# Minibinder mutants against an Actinomyces wuliandei flavoprotein

The target is a flavoprotein from Actinomyces wuliandei.

Target sequence: MDRDFMTFEFRVVSDVGTLSSYMGNAPSVRASSLHLWITGSISASLVPYWMRWIIETYHGIHISATVSHAATRFVAPEAVHQIARDTGGWAALDDWDESGPTGRLSHADIAMAAEAFLVFPGTVNSVMSLACGLSSTPSMLALQVSEKPLVIAASFPCMNTVLSSGLEKLNERANVAFSPLVLAKGVSSGKWSELSGLFAPLVMAELGTLEEELYDGRRSE

Starting binder: MIILRITIRKRESLYADILLIKDGFPTWFERYKIDEEAVEEIIEAYKEFAEELREEGYKVEVEIIR

Computed backbone of the complex, before any changes:
């Protein structure tokens, strides 16, 4: 029984009237290096903000990133690159013709870059491509073959049975977890809805939970 | 406008996710690893928290996802 739940942790947000940004606790994670596959959703415009939050929250964390061509419409690759380099990491466009850390960018560079992976954000196209076993980019191939923890922060304009079936297929992989969709501004509704998982505290909580499931259960002897 | 979302997540363990959203922006998140006996207890505790916020003048909507 979690005694901290019962007595104190409830009251950390008691002064909610002064909250203007994220003020919660940092989830525990084992990974000390992350690779972000950044794909083309408007929520990608928040990626530099969340990268800095991760860096400030998890001291010494190493971040590498790949930016899809579509994502460049929402985030400057140079901004992602500078932030990644501040950790000793690297960033590149997600393209077979790009330069990576050891020459031409390869899936091996990405697979070796980190102990854990985030699709941050994942579009319908990127997530459904993973669900179907496609490998058309270096990042996509790396994530198809890796057994390291992978958390997907989907950023979808809608949900339907086709999309949920794809998510179920990916969920069959023991190393894959999804950040729950959190409010995102819906262009047609004028009300925030559960269309985006791009919220780093929750993504990192999913990573920590996934790590416990993968490493505790498999290494229990 | 404050949305307080309580999500009960079943993985290999059971979790309660507490998400607070103020004016469309998520401002607080906490994940508690819990057992079945604690589910109703944590839901009621956060409903009480929502009432405290309402007494302070906030408009609060509680969402429970199980």
């Amino acid at each position: 029984m979690d005694r901290d739940f019962m007595t104190f942790e409830f009251r950390v947000v008691s002064d909610v009237g002064t909250l203007s940004s994220y003020m919660g606790n940092a989830p525990s994670v084992r990974a000390s290096s992350l690779h972000l596959w950044i794909t083309g959703s408007i929520s990608a415009s928040l990626v530099p903000y969340w990268m800095r939050w991760i860096i400030e929250t998890y001291h010494g964390i190493h971040i590498s990133a790949t930016v899809s061509h579509a994502a460049t419409r929402f985030v400057a690759p140079e901004a992602v690159h500078q932030i990644a380099r501040d950790t000793g990491g690297w960033a590149a466009l997600d393209d077979w013709d790009e330069s990576g850390p050891t020459g031409r960018l390869s899936h091996a560079d990405i697979a070796m870059a980190a102990e854990a992976f985030l699709v941050f954000p994942g579009t319908v196209n990127s997530v459904m491509s993973l669900a179907c076993g496609l490998s058309s980019t270096p990042s996509m191939l790396a994530l198809q073959v890796s057994e390291k923890p992978l958390v997907i922060a989907a950023s979808f304009p809608c949900m339907n049975t086709v999309l949920s079936s794809g998510l179920e297929k990916l969920n069959e992989r023991a190393n894959v977890a999804f950040s729950p969709l959190v409010l995102a501004k819906g262009v047609s509704s004028g009300k925030w809805s559960e269309l985006s998982g791009l919220f780093a505290p929750l993504v990192m909580a999913e990573l920590g939970t996934l790590e416990e499931e993968l490493y505790d259960g498999r290494r229990s002897e | 406008m404050i949305i307080l979302r309580i999500t009960i997540r079943k993985r290999e363990s059971l979790y309660a996710d507490i998400l607070l959203i103020k004016d469309g922006f998520p401002t607080w998140f906490e994940r508690y690893k819990i057992d079945e006996e604690a589910v109703e207890e944590i839901i009621e505790a956060y409903k009480e928290f929502a009432e405290e916020l309402r007494e302070e003048g906030y408009k609060v909507e509680v969402e429970i996802i199980r």

Every structure and binding outcome described here is a computational prediction, not a measurement.

## R5L/I42M

In the binder's first strand, Arg5 grazes target Leu181, Val182 and Leu183, while helical Ile42 rests on target Phe5 and Phe10. The swaps are predicted to be harmless but bring no gain, so the parent sequence stands. Leu5 reaches target Trp192, and Met42 keeps only Phe5. One hydrophobic contact may simply offset another.

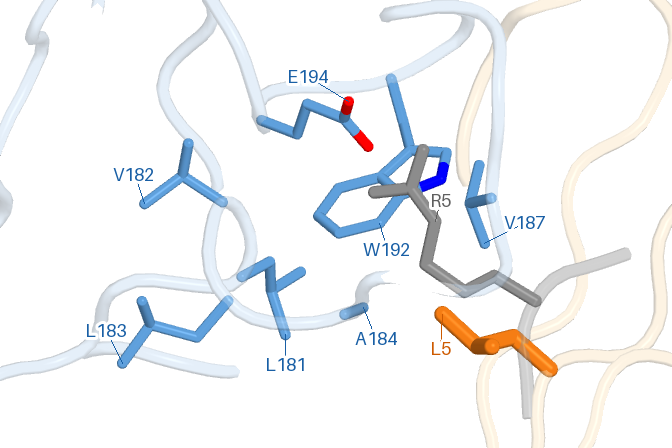
R5L near target Leu183 and Trp192, with the old side chain gray, the new one orange and target residues blue. Throughout, dashed lines are the polar contacts of just the one model drawn; the text goes by what most predictions agree on, which may be fewer bonds.

## R5N/R31Q

Binder Arg5 has only glancing contacts, whereas Arg31, in the third strand, forms a salt bridge with target Glu206 and a hydrogen bond with Thr209. The modelled interaction gets much weaker. Asn5 finds no steady partner, Gln31 just brushes target Ala205, and the binder shifts, losing its hydrogen bonds to target Tyr22 and Met23. Removing the positive charge beside Glu206 is a plausible cause, though Asn5 may contribute.

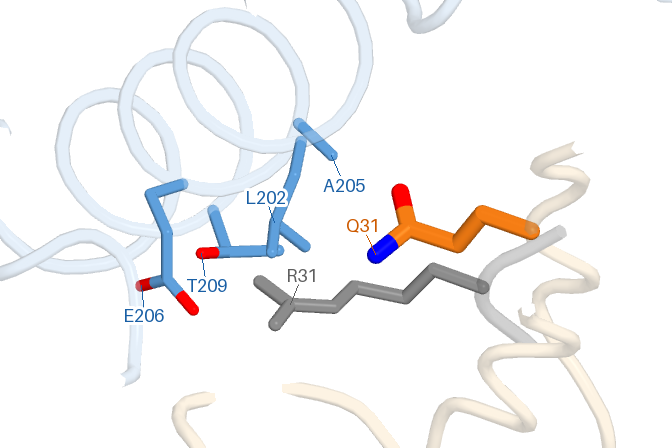
R31Q with target Ala205, Glu206 and Thr209.

## R11K/Y15F

From a binder loop, Arg11 pairs with target Glu206 and Glu213, and second-strand Tyr15 lies against target Thr209. This mutant is a poorer predicted binder. The pose moves, and although both new residues touch Thr209, Lys11 pairs only with Glu206. Arginine's broad charged group may span these acids better than lysine's single amine, but the lost tyrosine hydroxyl could also matter.

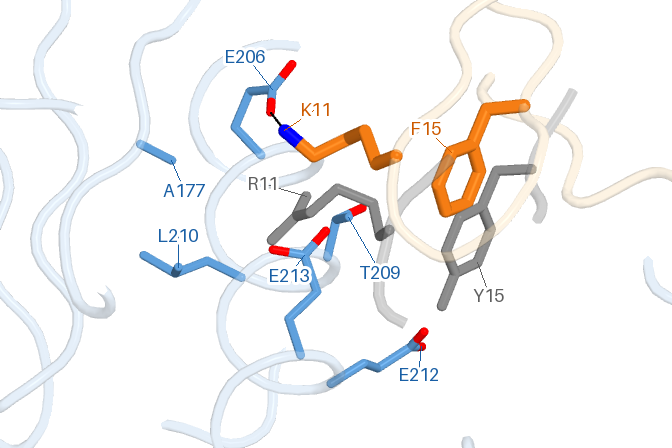
R11K/Y15F with target Glu206, Thr209 and Glu213.

## R31N/Y32V

Binder Arg31 holds target Glu206 and Thr209, and its neighbor Tyr32 skims target Phe5, Glu9 and Phe10. The pair is predicted to be very harmful. No reliable pose emerges, so new contacts cannot be read. Asparagine is short and neutral, which fits the idea that Glu206 needs a long, positive partner, although the tyrosine is lost too.

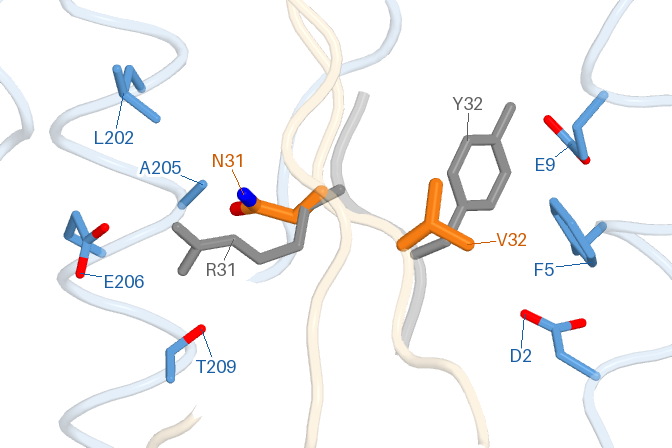
R31N/Y32V overlaid on the parent's pose, near target Phe5, Glu206 and Thr209.

## D17E/Y46L

Asp17, in the binder's second strand, sits near the like-charged target Glu206, and helical Tyr46 lightly touches target Glu9 and Phe10. In silico, the mutant underperforms by a wide margin and has no dependable placement. A longer acid might worsen repulsion from Glu206, but without a pose this is conjecture.

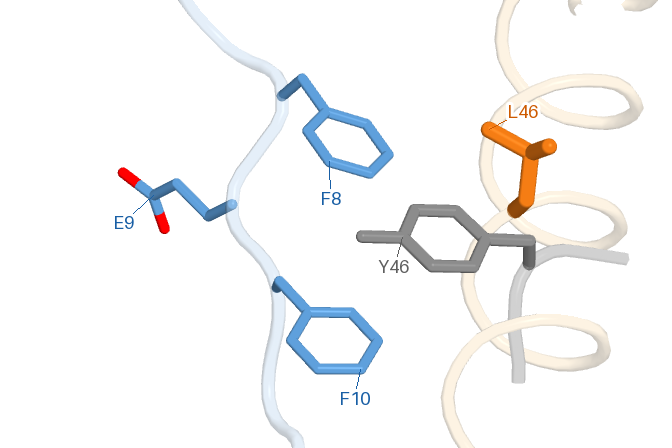
Y46L with target Phe8, Glu9 and Phe10.

## Y46H/F49V

Both positions lie in the binder's helix, where Tyr46 is at the margin of the interface and Phe49 presses on target Val13. The modelled interaction is essentially unchanged, and the parent sequence stays. In a shifted pose, His46 meets target Phe5 while Val49 hardly reaches Val13. Neither original ring appears indispensable.

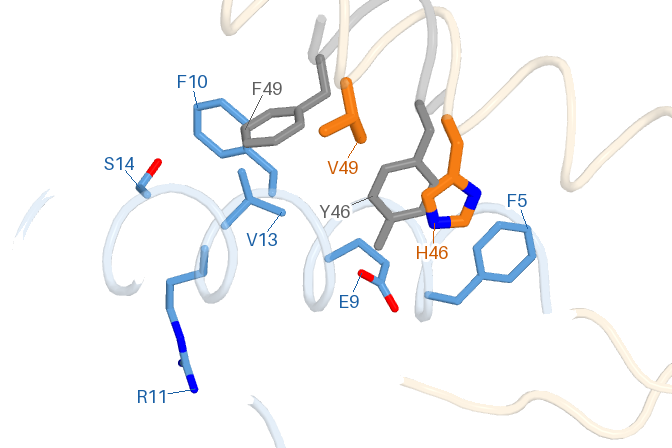
Y46H/F49V with target Phe5, Phe10 and Val13.

## G24L/Y32H

Binder Gly24 is a loop residue with no steady target contact, and Tyr32 lies loosely by target Phe5, Glu9 and Phe10. The result is a far poorer predicted binder that cannot be placed with confidence. Contacts offer no explanation. Glycine permits backbone angles that leucine disfavors, so the turn may suffer, or Tyr32 may matter more than its light touch suggests.

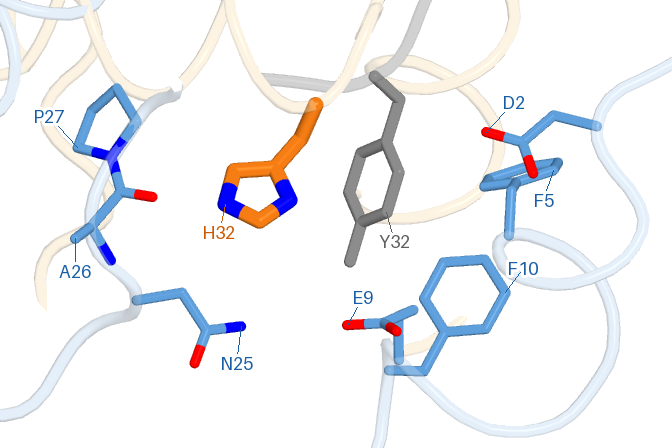
Y32H overlaid on the parent's pose, near target Phe5, Glu9 and Phe10.

## L19E/E30K

The binder's second-strand Leu19 sits on target Val182 and Phe199, and third-strand Glu30 hydrogen-bonds to target Asn25. These swaps are predicted to be strongly harmful. The binder moves, leaving Glu19 only just touching target Phe199 and Leu202, and Lys30 without the hydrogen bond. A carboxylate is probably a poor match for that hydrophobic patch, though either swap could be responsible.

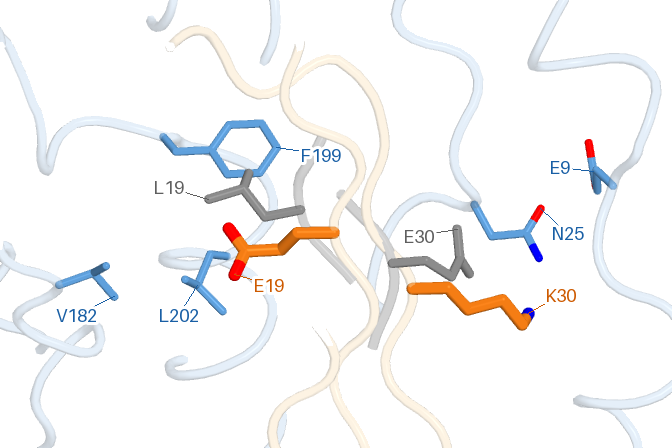
L19E/E30K with target Asn25, Val182, Phe199 and Leu202.

## F29Y/Y32E

In the binder's third strand, Phe29 nestles among target Tyr22, Phe199, Pro201, Leu202 and Ala205, and Tyr32 brushes the region around target Phe5. The modelled interaction gets weaker. Tyr29 hydrogen-bonds to Tyr22 through the backbone but no longer packs against it or Pro201, and Glu32 has no lasting contact. The pose shifts, breaking the bond between binder Thr27 and target Met23. The pocket may accommodate a hydroxyl poorly, yet every mutant lacking Tyr32 has also lost ground.

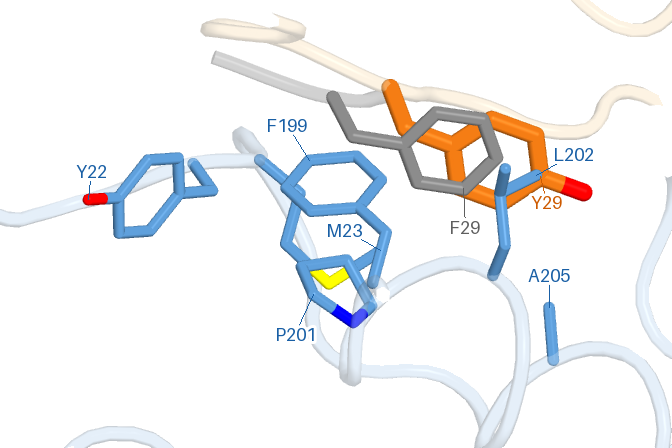
F29Y with target Tyr22, Phe199, Pro201, Leu202 and Ala205.

## T27Y/R31Y

Binder Thr27, also in the third strand, touches target Leu19 and makes a backbone hydrogen bond with Met23, while Arg31 engages target Glu206 and Thr209. This mutant badly underperforms in silico. Its position on the target is unresolved. Tyrosine cannot replace the salt bridge, and a bulky ring at 27 might also obstruct the backbone pairing.

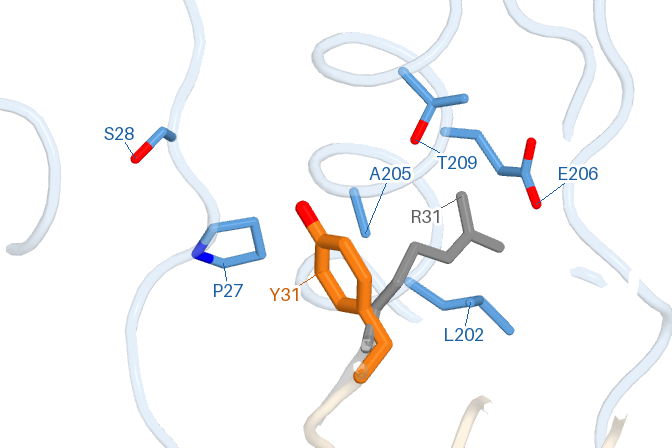
R31Y overlaid on the parent's pose, near target Ala205, Glu206 and Thr209.

## P26R/E41D

Pro26, early in the binder's third strand, lies against target Phe199, and helical Glu41 grazes target Phe5. Predicted binding becomes much weaker, with no trustworthy pose. Replacing a rigid, nonpolar proline with a flexible, charged arginine could disturb both the local backbone and the fit to Phe199.

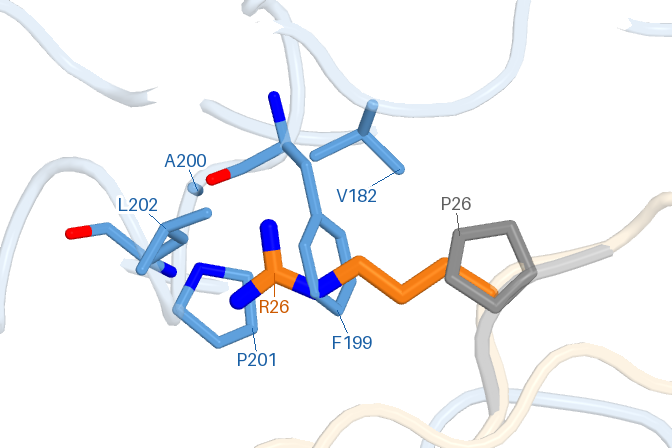
P26R overlaid on the parent's pose, near target Val182 and Phe199.

## W28K/Y46F

The binder's third-strand Trp28 covers target Val12, Val13, Met23 and Gly24, while Tyr46 skims target Glu9 and Phe10. Together the swaps are predicted to be harmless, without displacing the parent sequence. In a rearranged pose, Lys28 lies along target Phe8 and Phe10 and hydrogen-bonds to the Phe8 backbone, and Phe46 touches Phe10. New packing by binder Ile2 and Leu20 may compensate for the lost hydrogen bonds to target Tyr22 and Met23.

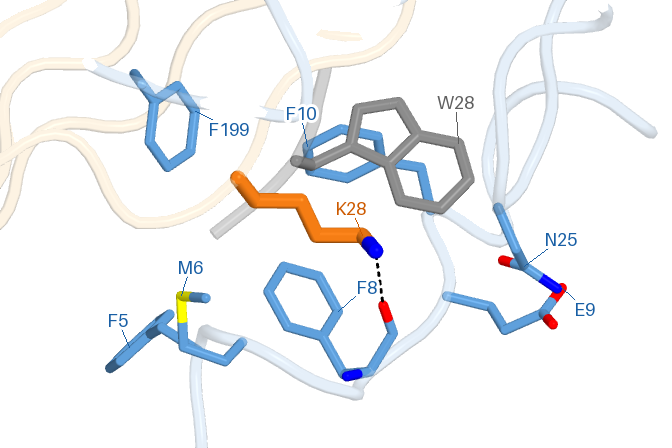
W28K with target Phe8 and Phe10.

## E36K/F49L

In the binder's helix, Glu36 has no steady target partner and Phe49 leans on target Val13. The mutant is a better predicted binder and becomes the parent sequence. Leu49 now meets target Phe10, Lys36 remains free, and a few contacts elsewhere disappear, so contacts alone do not explain the gain. Leucine may fit this surface well, or the charge reversal may suit the acidic target from a distance.

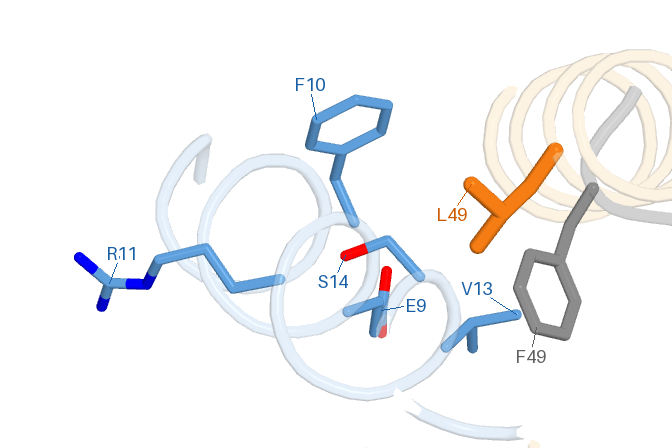
F49L with target Phe10 and Val13.

## L19F/Y46V

Binder Leu19 rests on target Val182 and Phe199, and Tyr46 has no steady contact in this parent. The modelled interaction gets stronger, and both swaps are carried forward. Phe19 keeps leucine's partners and adds target Leu202, while Val46 stays off the target. Binder Arg5 also gains a hydrogen bond to the target's Leu183 backbone. A larger nonpolar side chain probably fills the patch better, consistent with the decline of the Glu19 mutant, although Val46 may help indirectly.

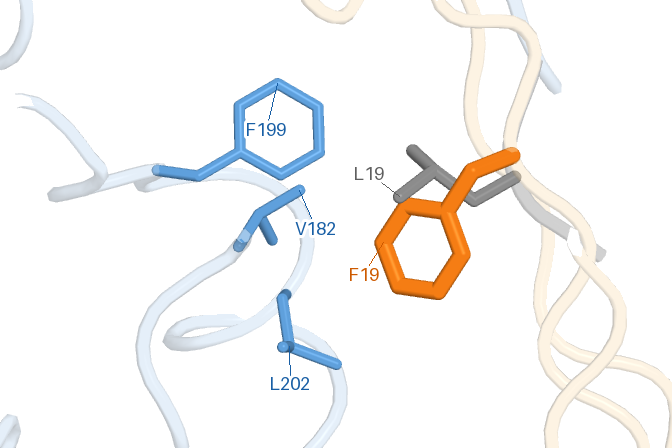
L19F with target Val182, Phe199 and Leu202.

## R9K/E41D

First-strand Arg9 of the binder forms a salt bridge with target Glu206, and Glu41 now forms one with target Arg3. The mutant performs about the same in silico and is not adopted. Lys9 preserves its bridge, but the shorter Asp41 scarcely reaches Arg3. Either positive residue seems adequate at 9. Tolerance of Asp41 here also points to Arg26 as the likelier problem in P26R/E41D, although the parent differs.

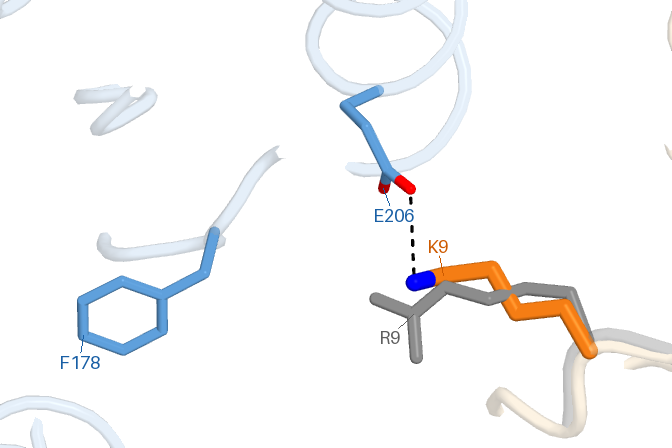
R9K with target Phe178 and Glu206.

## D17I/V46S

Binder Asp17 still lies close to target Glu206, and Val46 has no steady target contact. The swaps are predicted to be very harmful. Ile17 packs against target Leu202 and Ala205, but the binder shifts, Arg5 loses its bond to target Leu183, and Phe29 leaves target Phe199. Both Asp17 replacements fare badly, so this aspartate may help organize the nearby binder arginines. However, each came with a swap at 46, and serine there could destabilize the helix.

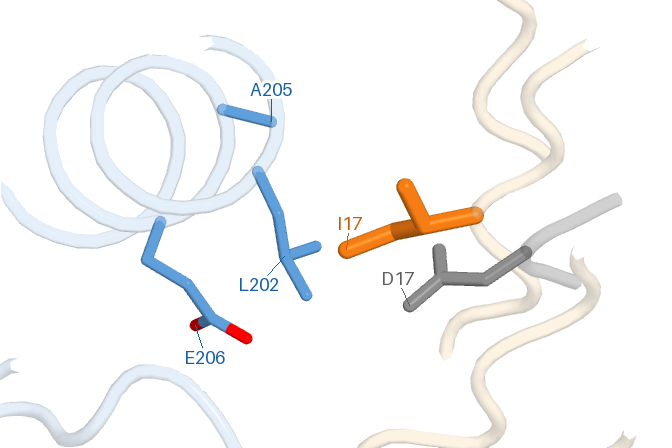
D17I with target Leu202, Ala205 and Glu206.

## The resulting design

The best design carries L19F/E36K/Y46V/F49L. It is a far better predicted binder than the start, with a confidently modelled interface.

Final sequence: MIILRITIRKRESLYADIFLIKDGFPTWFERYKIDKEAVEEIIEAVKELAEELREEGYKVEVEIIR

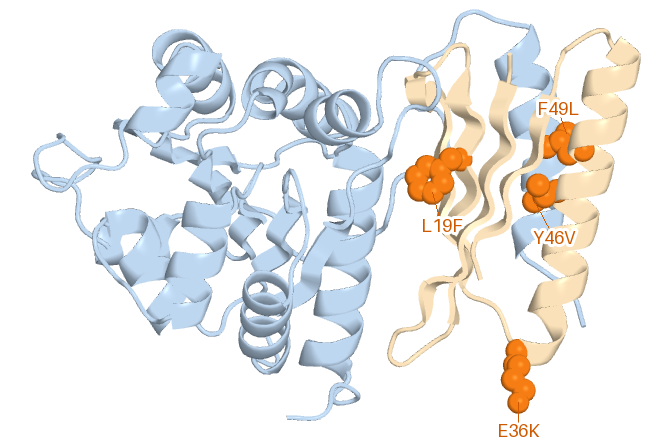
The final complex, with the target pale blue, the binder pale orange and the side chains that differ from the start as orange spheres.

## What the predictions favor

Because swaps came in pairs, the preferences at single positions are inferences.

The predictions favor nonpolar side chains over the target's Val182, Phe199, Pro201, Leu202 and Ala205. The binder supplies Phe19, Pro26 and Phe29 there, and mutants that put a charge or hydroxyl at these positions underperform in silico.

Target Glu206 and Glu213 call for positive partners. Binder Arg31 has the strongest support, since every mutant lacking it declines sharply. Arginine also appears preferable at 11, while lysine serves at 9.

The final model pairs the backbones of binder Thr27 and target Met23, and binder Glu30 hydrogen-bonds to target Asn25. Along the target's Val12, Val13 and Val16, binder Leu49 and Leu53 provide aliphatic packing, and binder Tyr32 covers target Phe5 and Phe8. Trp28 and Ile42 look more negotiable.

The predictions argue against replacing binder Asp17 merely because it neighbors a like charge, and for caution with Gly24 and Tyr32. A residue with few target contacts may still support the binder's shape, and added contacts do not guarantee stronger predicted binding.